The starting design was a 63-residue helical minibinder set against a Burkholderia RimI-like enzyme, annotated as a ribosomal protein S18 acetylase (the sequence may cover only one domain). All structures and binding effects here were model predictions, and experiments might show something different.

Target: MSGISIRSANIDDAQAIADFHVKVWRHTYRDLAPAQAHAVLDERYRGKRWQEKLASNDGDQLVLIAQTDDRIVGIGAAGAPSEPIFDGRGEIKFLYVDPEFKRRGIGRKLLAQLATHLRRLRYQGAALSVVNGNASAIAFYEALNARFAGEYVDAGPIWRSYNIVMVWDDLANLI

Starting binder: SLEERAEKLVEAAVAYLAKTYGLTPEQREILIERFREWLRDYAGYSEEGIEIFKRSVKKLARQ

Computed backbone of the complex, before any changes:
Amino acid sequence: MSGISIRSANIDDAQAIADFHVKVWRHTYRDLAPAQAHAVLDERYRGKRWQEKLASNDGDQLVLIAQTDDRIVGIGAAGAPSEPIFDGRGEIKFLYVDPEFKRRGIGRKLLAQLATHLRRLRYQGAALSVVNGNASAIAFYEALNARFAGEYVDAGPIWRSYNIVMVWDDLANLI
Amino acid sequence: SLEERAEKLVEAAVAYLAKTYGLTPEQREILIERFREWLRDYAGYSEEGIEIFKRSVKKLARQ
Repeated sequence: MSGISIRSANIDDAQAIADFHVKVWRHTYRDLAPAQAHAVLDERYRGKRWQEKLASNDGDQLVLIAQTDDRIVGIGAAGAPSEPIFDGRGEIKFLYVDPEFKRRGIGRKLLAQLATHLRRLRYQGAALSVVNGNASAIAFYEALNARFAGEYVDAGPIWRSYNIVMVWDDLANLI
Repeated sequence: SLEERAEKLVEAAVAYLAKTYGLTPEQREILIERFREWLRDYAGYSEEGIEIFKRSVKKLARQ
């Protein structure tokens, strides 16, 4: 992790996070998401969305940036569960690492800090959804001892993705 | 009709999202078509379908 720091995001980071998010999202889902989703979910759309998220007074929310001196190379976010299928666990809402910076422990370090945050808030476990077909993400979570806990189809309407739910019942496994 | 009411809701939802997120005319047309497909194929032209649509648009705007 030489030369890479992790810090909390603030409102002034919104557009930089959005630009990074679009870049890694398009790479990750290039063979999975419909062309229409790629067209609508652009830097301007995500910039406004990140402004809203970072301006929010959601007390459970944490947004982390992994960065070099020059640019963002990873993002992570956690907060309150957004779906009943998460069964009251804290949710890992985003975890993306720049493909050029993978295999350097960035994802693991982001996830550990998010889990520490959820534990501080008294969550007993963590949950996330991952798009079915995102094999590298599924393998990463399995290597960290997540277990399959169900599946659902996103309501859409932009993209009705098939998601699997992966969970940890003990946050100590992530910290 | 319920179909006419549903079409007006699609137009209103897309106009709101376009204003809020600065959508281009091309992105607006994409959303109109996706919302129409969603109503037709998933939610349905019923009171229940219209309520499901409203909740889904509200969720999308807050995600």

The binder's second helix supplied much of the interface. Its Gln27, Ile30 and Leu31 met the target's helical stretch around Val40, while Arg34, Phe35, Trp38 and Tyr42 lined the target loop from Ala155 to Arg160. Tyr21, on the first helix, lay against the target helix bearing Tyr45 and Glu52, and the backbone of the binder's C-terminal tail hydrogen-bonded to target Arg49. This design was the first reference, the best so far, on which each variant was built and against which it was compared.

## Variant 1: Leu60Ala

With Leu60Ala in place, the binder was predicted to bind about as before. Leucine at this tail position had rested against target Pro157 and Ile158. Alanine still reached both and added a backbone hydrogen bond to target Tyr45, so the longer side chain seemed dispensable in this pose. The reference did not change.

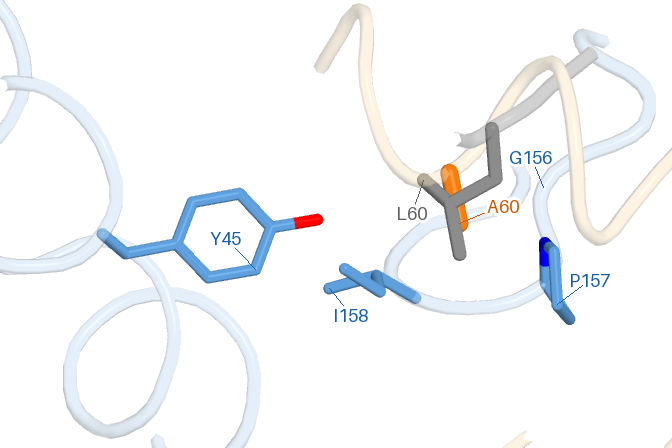
Leu60Ala near target Tyr45, Pro157 and Ile158, with the old side chain in gray, the new one in orange and target residues in blue. These views use one predicted model apiece and draw its polar contacts as dashes; the text counts only contacts that most of the models share.

## Variant 2: Gln63His

Gln63His was classed as strongly affinity-enhancing in the prediction. The terminal glutamine had made backbone hydrogen bonds to target Arg49 and Lys53. Histidine occupied a different site, lying against target Tyr29, Ser129 and Val131 and hydrogen-bonding to Asn163 and, through its backbone, to His21 and Trp25. A ring that offers both a flat face and polar nitrogens plausibly suited this mixed pocket. This variant became the reference.

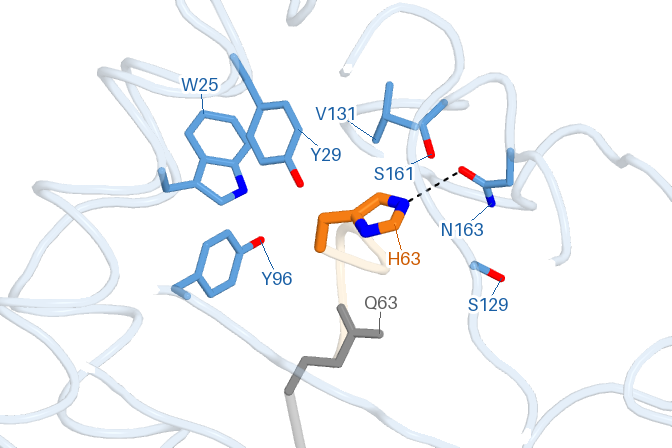
Gln63His with target Trp25, Tyr29, Val131 and Asn163, the old binder overlaid on the new pose.

## Variant 3: Gln27Lys

The predicted consequence of Gln27Lys for complex formation was a large loss. Glutamine had hydrogen-bonded to target Asp42 and the backbone of Ala39. Lysine kept the Ala39 bond and formed a salt bridge with Asp42, so the local contacts did not explain the result. Farther away, binder Lys58 lost its links to target Tyr45 and Glu52.

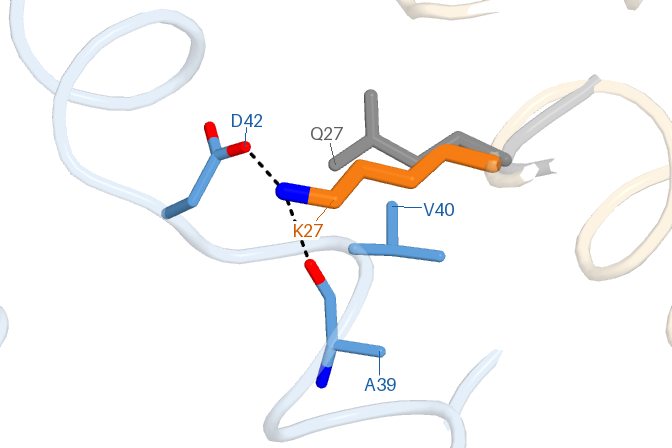
Gln27Lys beside target Ala39, Val40 and Asp42.

## Variant 4: Ala61Leu

Once Ala61Leu was introduced, the binder was expected to bind far more loosely. Alanine had only grazed its surroundings, whereas leucine pressed against target Trp25, Leu41 and Trp159. These partners suit leucine chemically, but its bulk may have strained the placement of the tail, where binder Lys58 again lost contacts.

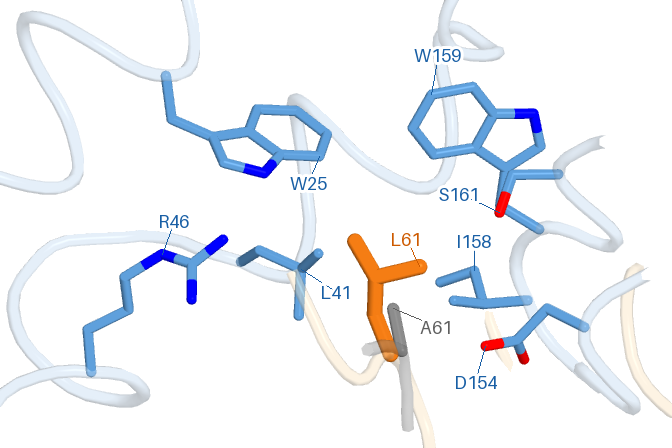
Ala61Leu among target Trp25, Leu41 and Trp159.

## Variant 5: Gln27Trp

The prediction placed Gln27Trp among the strongly affinity-reducing substitutions. Tryptophan lay against target Gln36, Ala39 and Val40 without glutamine's hydrogen bonds, and binder Ile30 lost its hold on Gln36 and Val40. The large ring probably displaced neighboring packing.

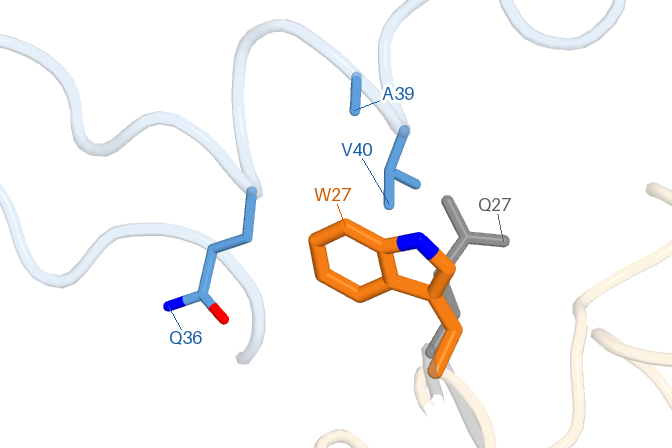
Gln27Trp with target Gln36, Ala39 and Val40, the old binder overlaid on the new pose.

## Variant 6: Arg62His

For complex formation, Arg62His meant a computed loss. In the reference, this tail arginine formed salt bridges with target Glu83, Glu91 and Asp154 and hydrogen bonds with Ser82 and Tyr152. Histidine reached only Asp154. Shorter and mostly uncharged, it was apparently unable to span the acidic cluster.

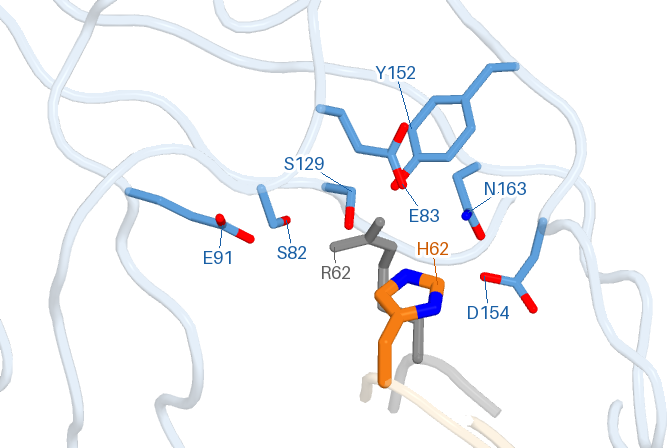
Arg62His facing target Glu83, Glu91, Tyr152 and Asp154.

## Variant 7: Phe35Trp

Carrying Phe35Trp, the binder was predicted to bind more loosely. Both rings rested on target Pro157, but with tryptophan, binder Trp38 lost its packing against target Ala155. The larger ring found no new partner and may have disturbed the fit along this loop.

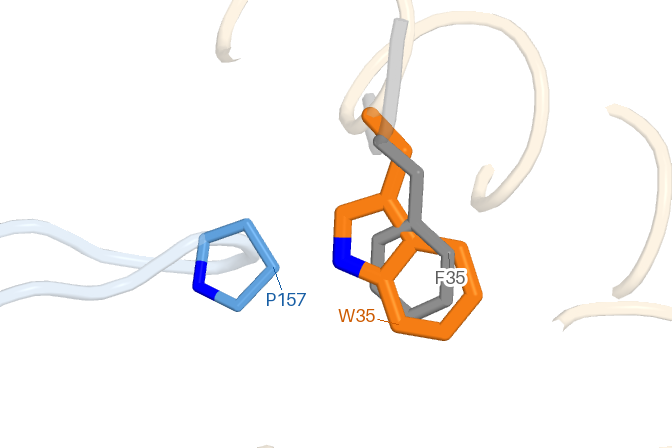
Phe35Trp next to target Pro157.

## Variant 8: Leu60Phe

Leu60Phe was modelled as affinity-reducing. In this reference, leucine touched target Leu41, Tyr45, Pro157 and Ile158 and shared a backbone hydrogen bond with Ile158. Phenylalanine reached Val40 but gave up Pro157 and that bond. The site seemed to accommodate an aliphatic side chain more easily than a rigid ring.

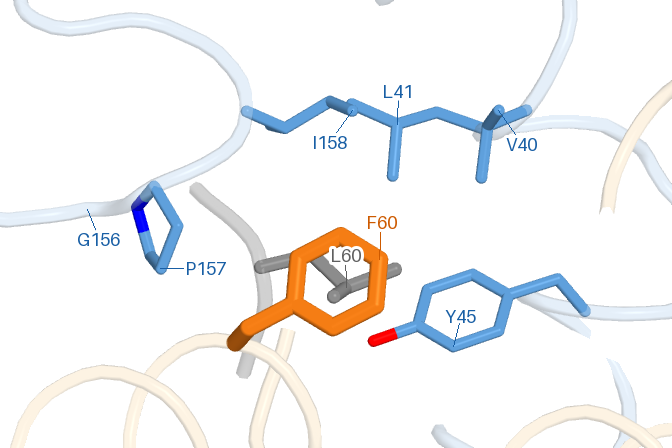
Leu60Phe amid target Val40, Leu41, Tyr45, Pro157 and Ile158.

## Variant 9: Leu31Phe

The computed effect of Leu31Phe on complex formation was a large loss. Phenylalanine kept leucine's contact with target Val40 and added Ile158, while binder Arg34 lost its own contact with Ile158. The ring may have been a poor fit, although the contacts alone did not account for so large a drop.

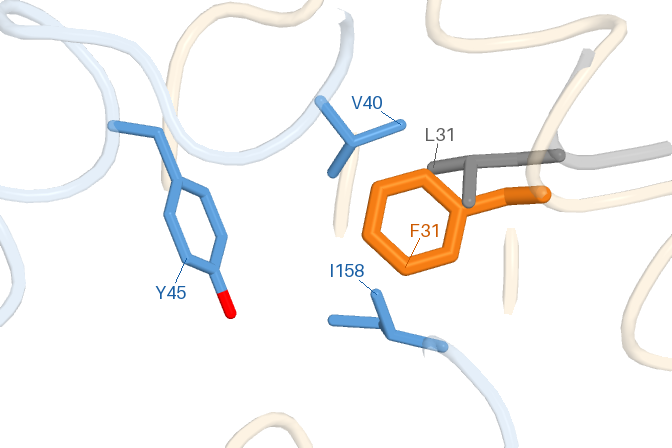
Leu31Phe near target Val40 and Ile158.

## Variant 10: Leu31Ala

With Leu31Ala, predicted binding became far weaker. The variant could not be placed reliably on the target, so no new contacts could be read. Alanine presumably left too little side chain against target Val40. Together with the phenylalanine result, this suggested a narrow size preference.

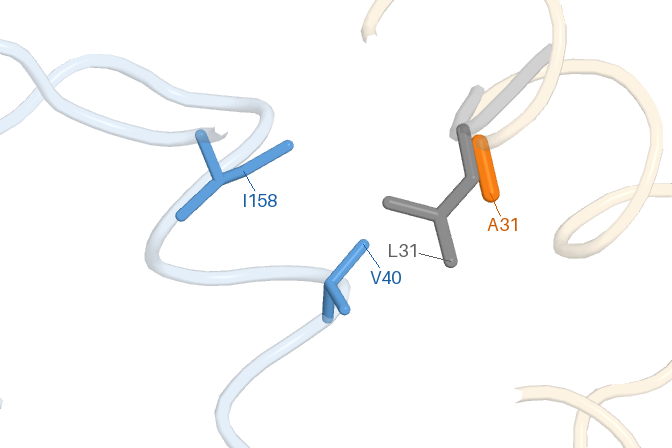
Leu31Ala with target Val40 and Ile158, the variant overlaid on the earlier design's pose.

## Variant 11: Leu60Asn

Leu60Asn was classed by prediction as strongly affinity-reducing. Asparagine left leucine's hydrophobic site and hydrogen-bonded to target Arg49, while binder Ile30 lost Val40 and binder Arg34 lost Pro157 and Ile158. Since alanine had been tolerated in the starting design, polarity was a likelier cause than lost bulk.

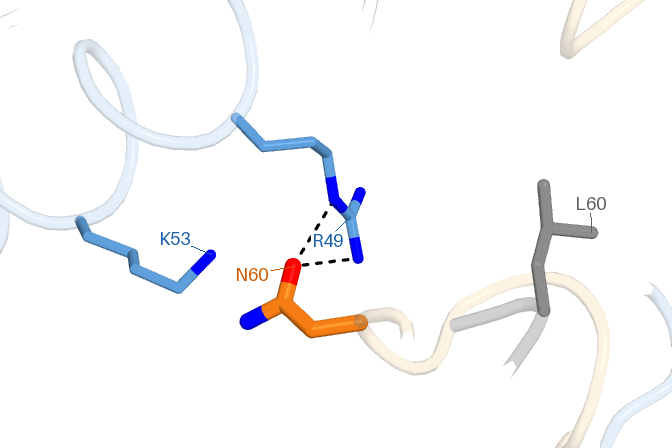
Leu60Asn with target Arg49 and Lys53, the old binder overlaid on the new pose.

## Variant 12: Ile30Ala

Ile30Ala brought a large predicted loss in complex formation. Isoleucine had covered target Gln36 and Val40, but alanine reached only Gln36, and binder Tyr21 also parted from target Glu52. Covering Val40 with nonpolar side chains appeared to help seat the second helix.

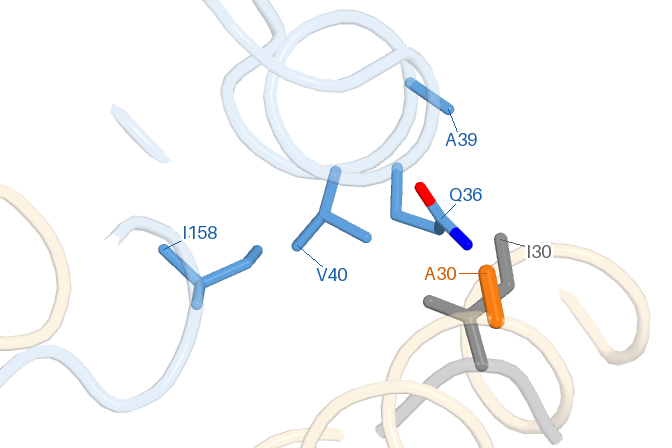
Ile30Ala opposite target Gln36 and Val40.

## Variant 13: Phe35Tyr

Once Phe35Tyr was made, the binder was computed to bind far more loosely. The ring stayed on target Pro157, and its new hydroxyl found no hydrogen-bond partner on the target. Binder Lys58 and Lys59 lost their backbone bonds to target Tyr45. As with tryptophan, a larger, more polar ring seemed unwelcome, though the size of the effect remained unexplained.

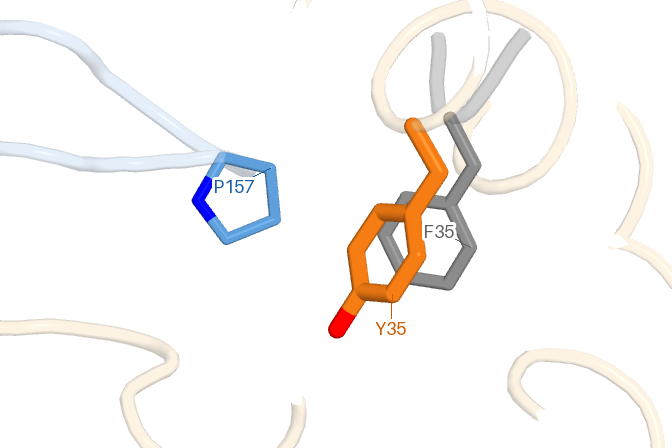
Phe35Tyr beside target Pro157.

## Variant 14: Tyr21Asn

The predicted class for Tyr21Asn was strongly affinity-reducing. Tyrosine had stretched across target Tyr45, Lys48, Arg49 and Glu52, hydrogen-bonding to the glutamate. Asparagine retained only Tyr45 and Lys48, probably lacking both the ring's breadth and its reach.

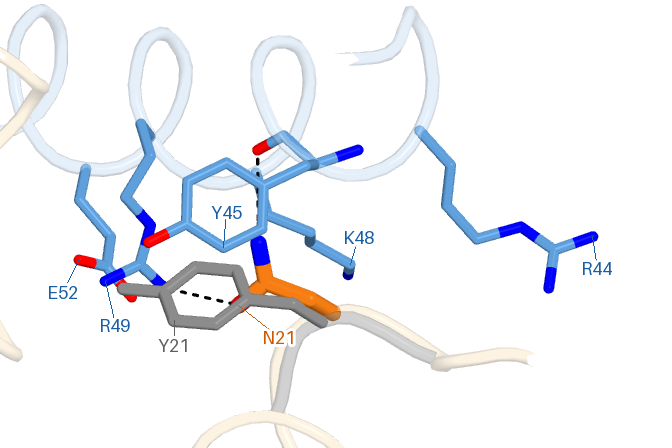
Tyr21Asn along target Tyr45, Lys48, Arg49 and Glu52.

## Variant 15: Arg62Glu

The expected consequence of Arg62Glu for complex formation was a loss. Glutamate abandoned the target's acidic cluster, which would repel it, and formed salt bridges with target Arg49 and Lys53. These apparently did not make up for arginine's network.

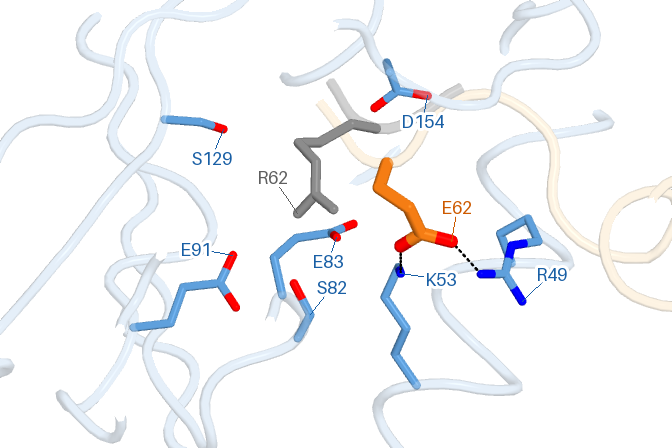
Arg62Glu with target Arg49, Lys53, Glu83, Glu91 and Asp154.

## Variant 16: Gln27Tyr

Bearing Gln27Tyr, the binder was predicted to bind far more loosely. No trustworthy pose emerged, leaving the fate of the bonds to target Ala39 and Asp42 unknown. With lysine and tryptophan also faring poorly, the site seemed to prefer glutamine's compact, neutral amide.

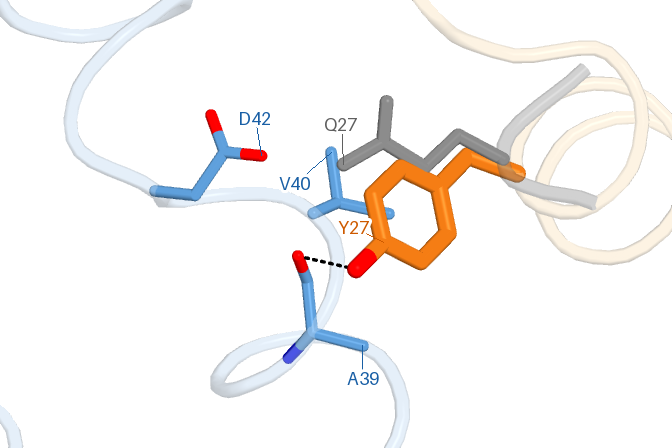
Gln27Tyr near target Ala39, Val40 and Asp42.

## Variant 17: Arg62Met

Arg62Met was modelled as strongly affinity-reducing. Methionine made none of arginine's salt bridges or hydrogen bonds and merely brushed target Arg46. It may have fared worse than histidine and glutamate because those had at least found polar partners.

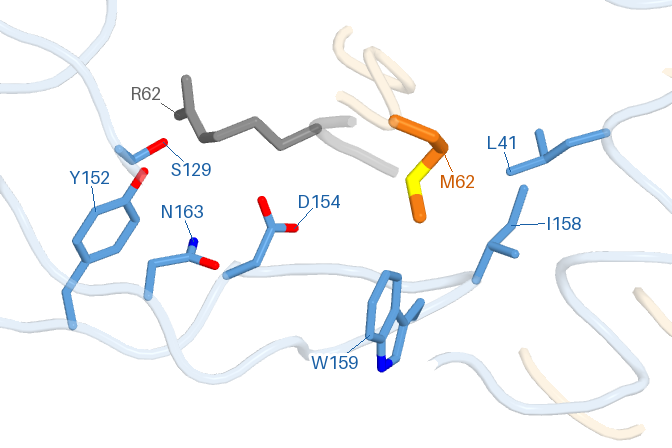
Arg62Met with target Tyr152, Asp154, Ile158 and Trp159.

## Variant 18: Arg34Val

For complex formation, Arg34Val meant a computed gain. Arginine had touched target Ile158 and hydrogen-bonded to the backbone of Pro157. Valine gave up that bond but nestled against both Gln36 and Ile158, and binder Phe53 came into contact with Pro157. A short nonpolar side chain perhaps let the surfaces close more snugly. This variant became the reference.

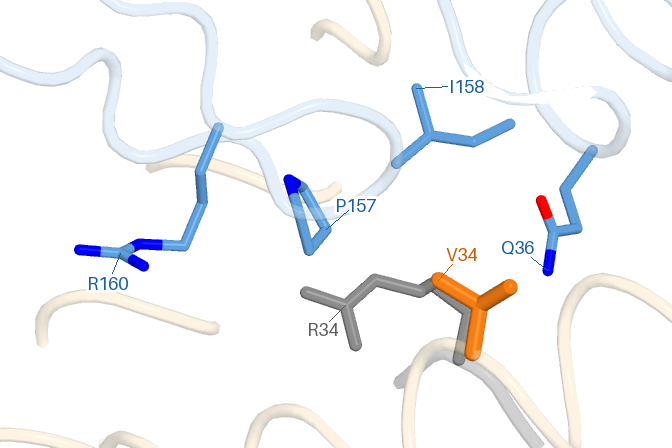
Arg34Val with target Gln36, Pro157 and Ile158.

## Variant 19: Thr20Arg

With Thr20Arg added, the binder was expected to bind more loosely. Threonine, on the first helix, had scarcely reached target Lys48 and Glu52. Arginine formed a salt bridge with Glu52, but binder Phe53 lost its contact with target Pro157. A bridge at the edge of the interface may have been worth less than that packing, and the reference stood.

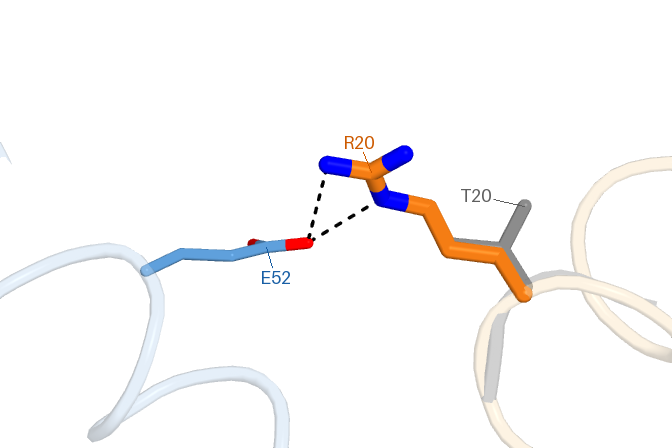
Thr20Arg next to target Glu52.

## The final design and the target's preferences

The best design carried Arg34Val+Gln63His. It was predicted to bind far better than the start, with a confidently modelled interface.

Final binder: SLEERAEKLVEAAVAYLAKTYGLTPEQREILIEVFREWLRDYAGYSEEGIEIFKRSVKKLARH

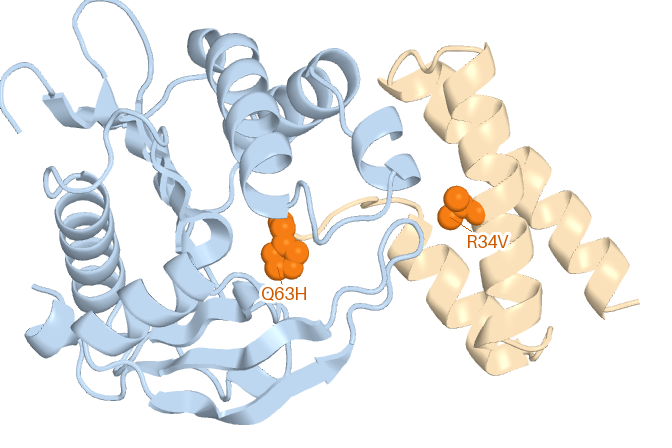
The whole final complex, with the target in pale blue, the binder in pale orange and the side chains that differ from the start as orange spheres.

The predictions favored a tail anchored by binder His63, in the pocket of target Trp25, Tyr29, Val131 and Asn163, and by binder Arg62, whose long, positive side chain spanned target Glu83, Glu91 and Asp154. Just before these, binder position 61 did better small, and position 60 aliphatic.

Along the second helix, they favored closely fitted nonpolar side chains: binder Ile30, Leu31 and Val34 around target Gln36, Val40 and Ile158, and binder Phe35 on target Pro157. Binder Gln27 supplied a neutral amide for target Ala39 and Asp42, and binder Tyr21 a broad ring with a hydroxyl for target Glu52. Binder Trp38 and Tyr42 also lined the interface but were never varied.

The predictions disfavored larger side chains at binder positions 27, 31, 35 and 61, smaller ones at 21, 30 and 31, a polar or aromatic residue at 60, and giving up the arginine at 62. New salt bridges from positions 20, 27 and 62 all came with weaker predicted binding, so an added contact was no evidence of improvement unless the rest of the interface held.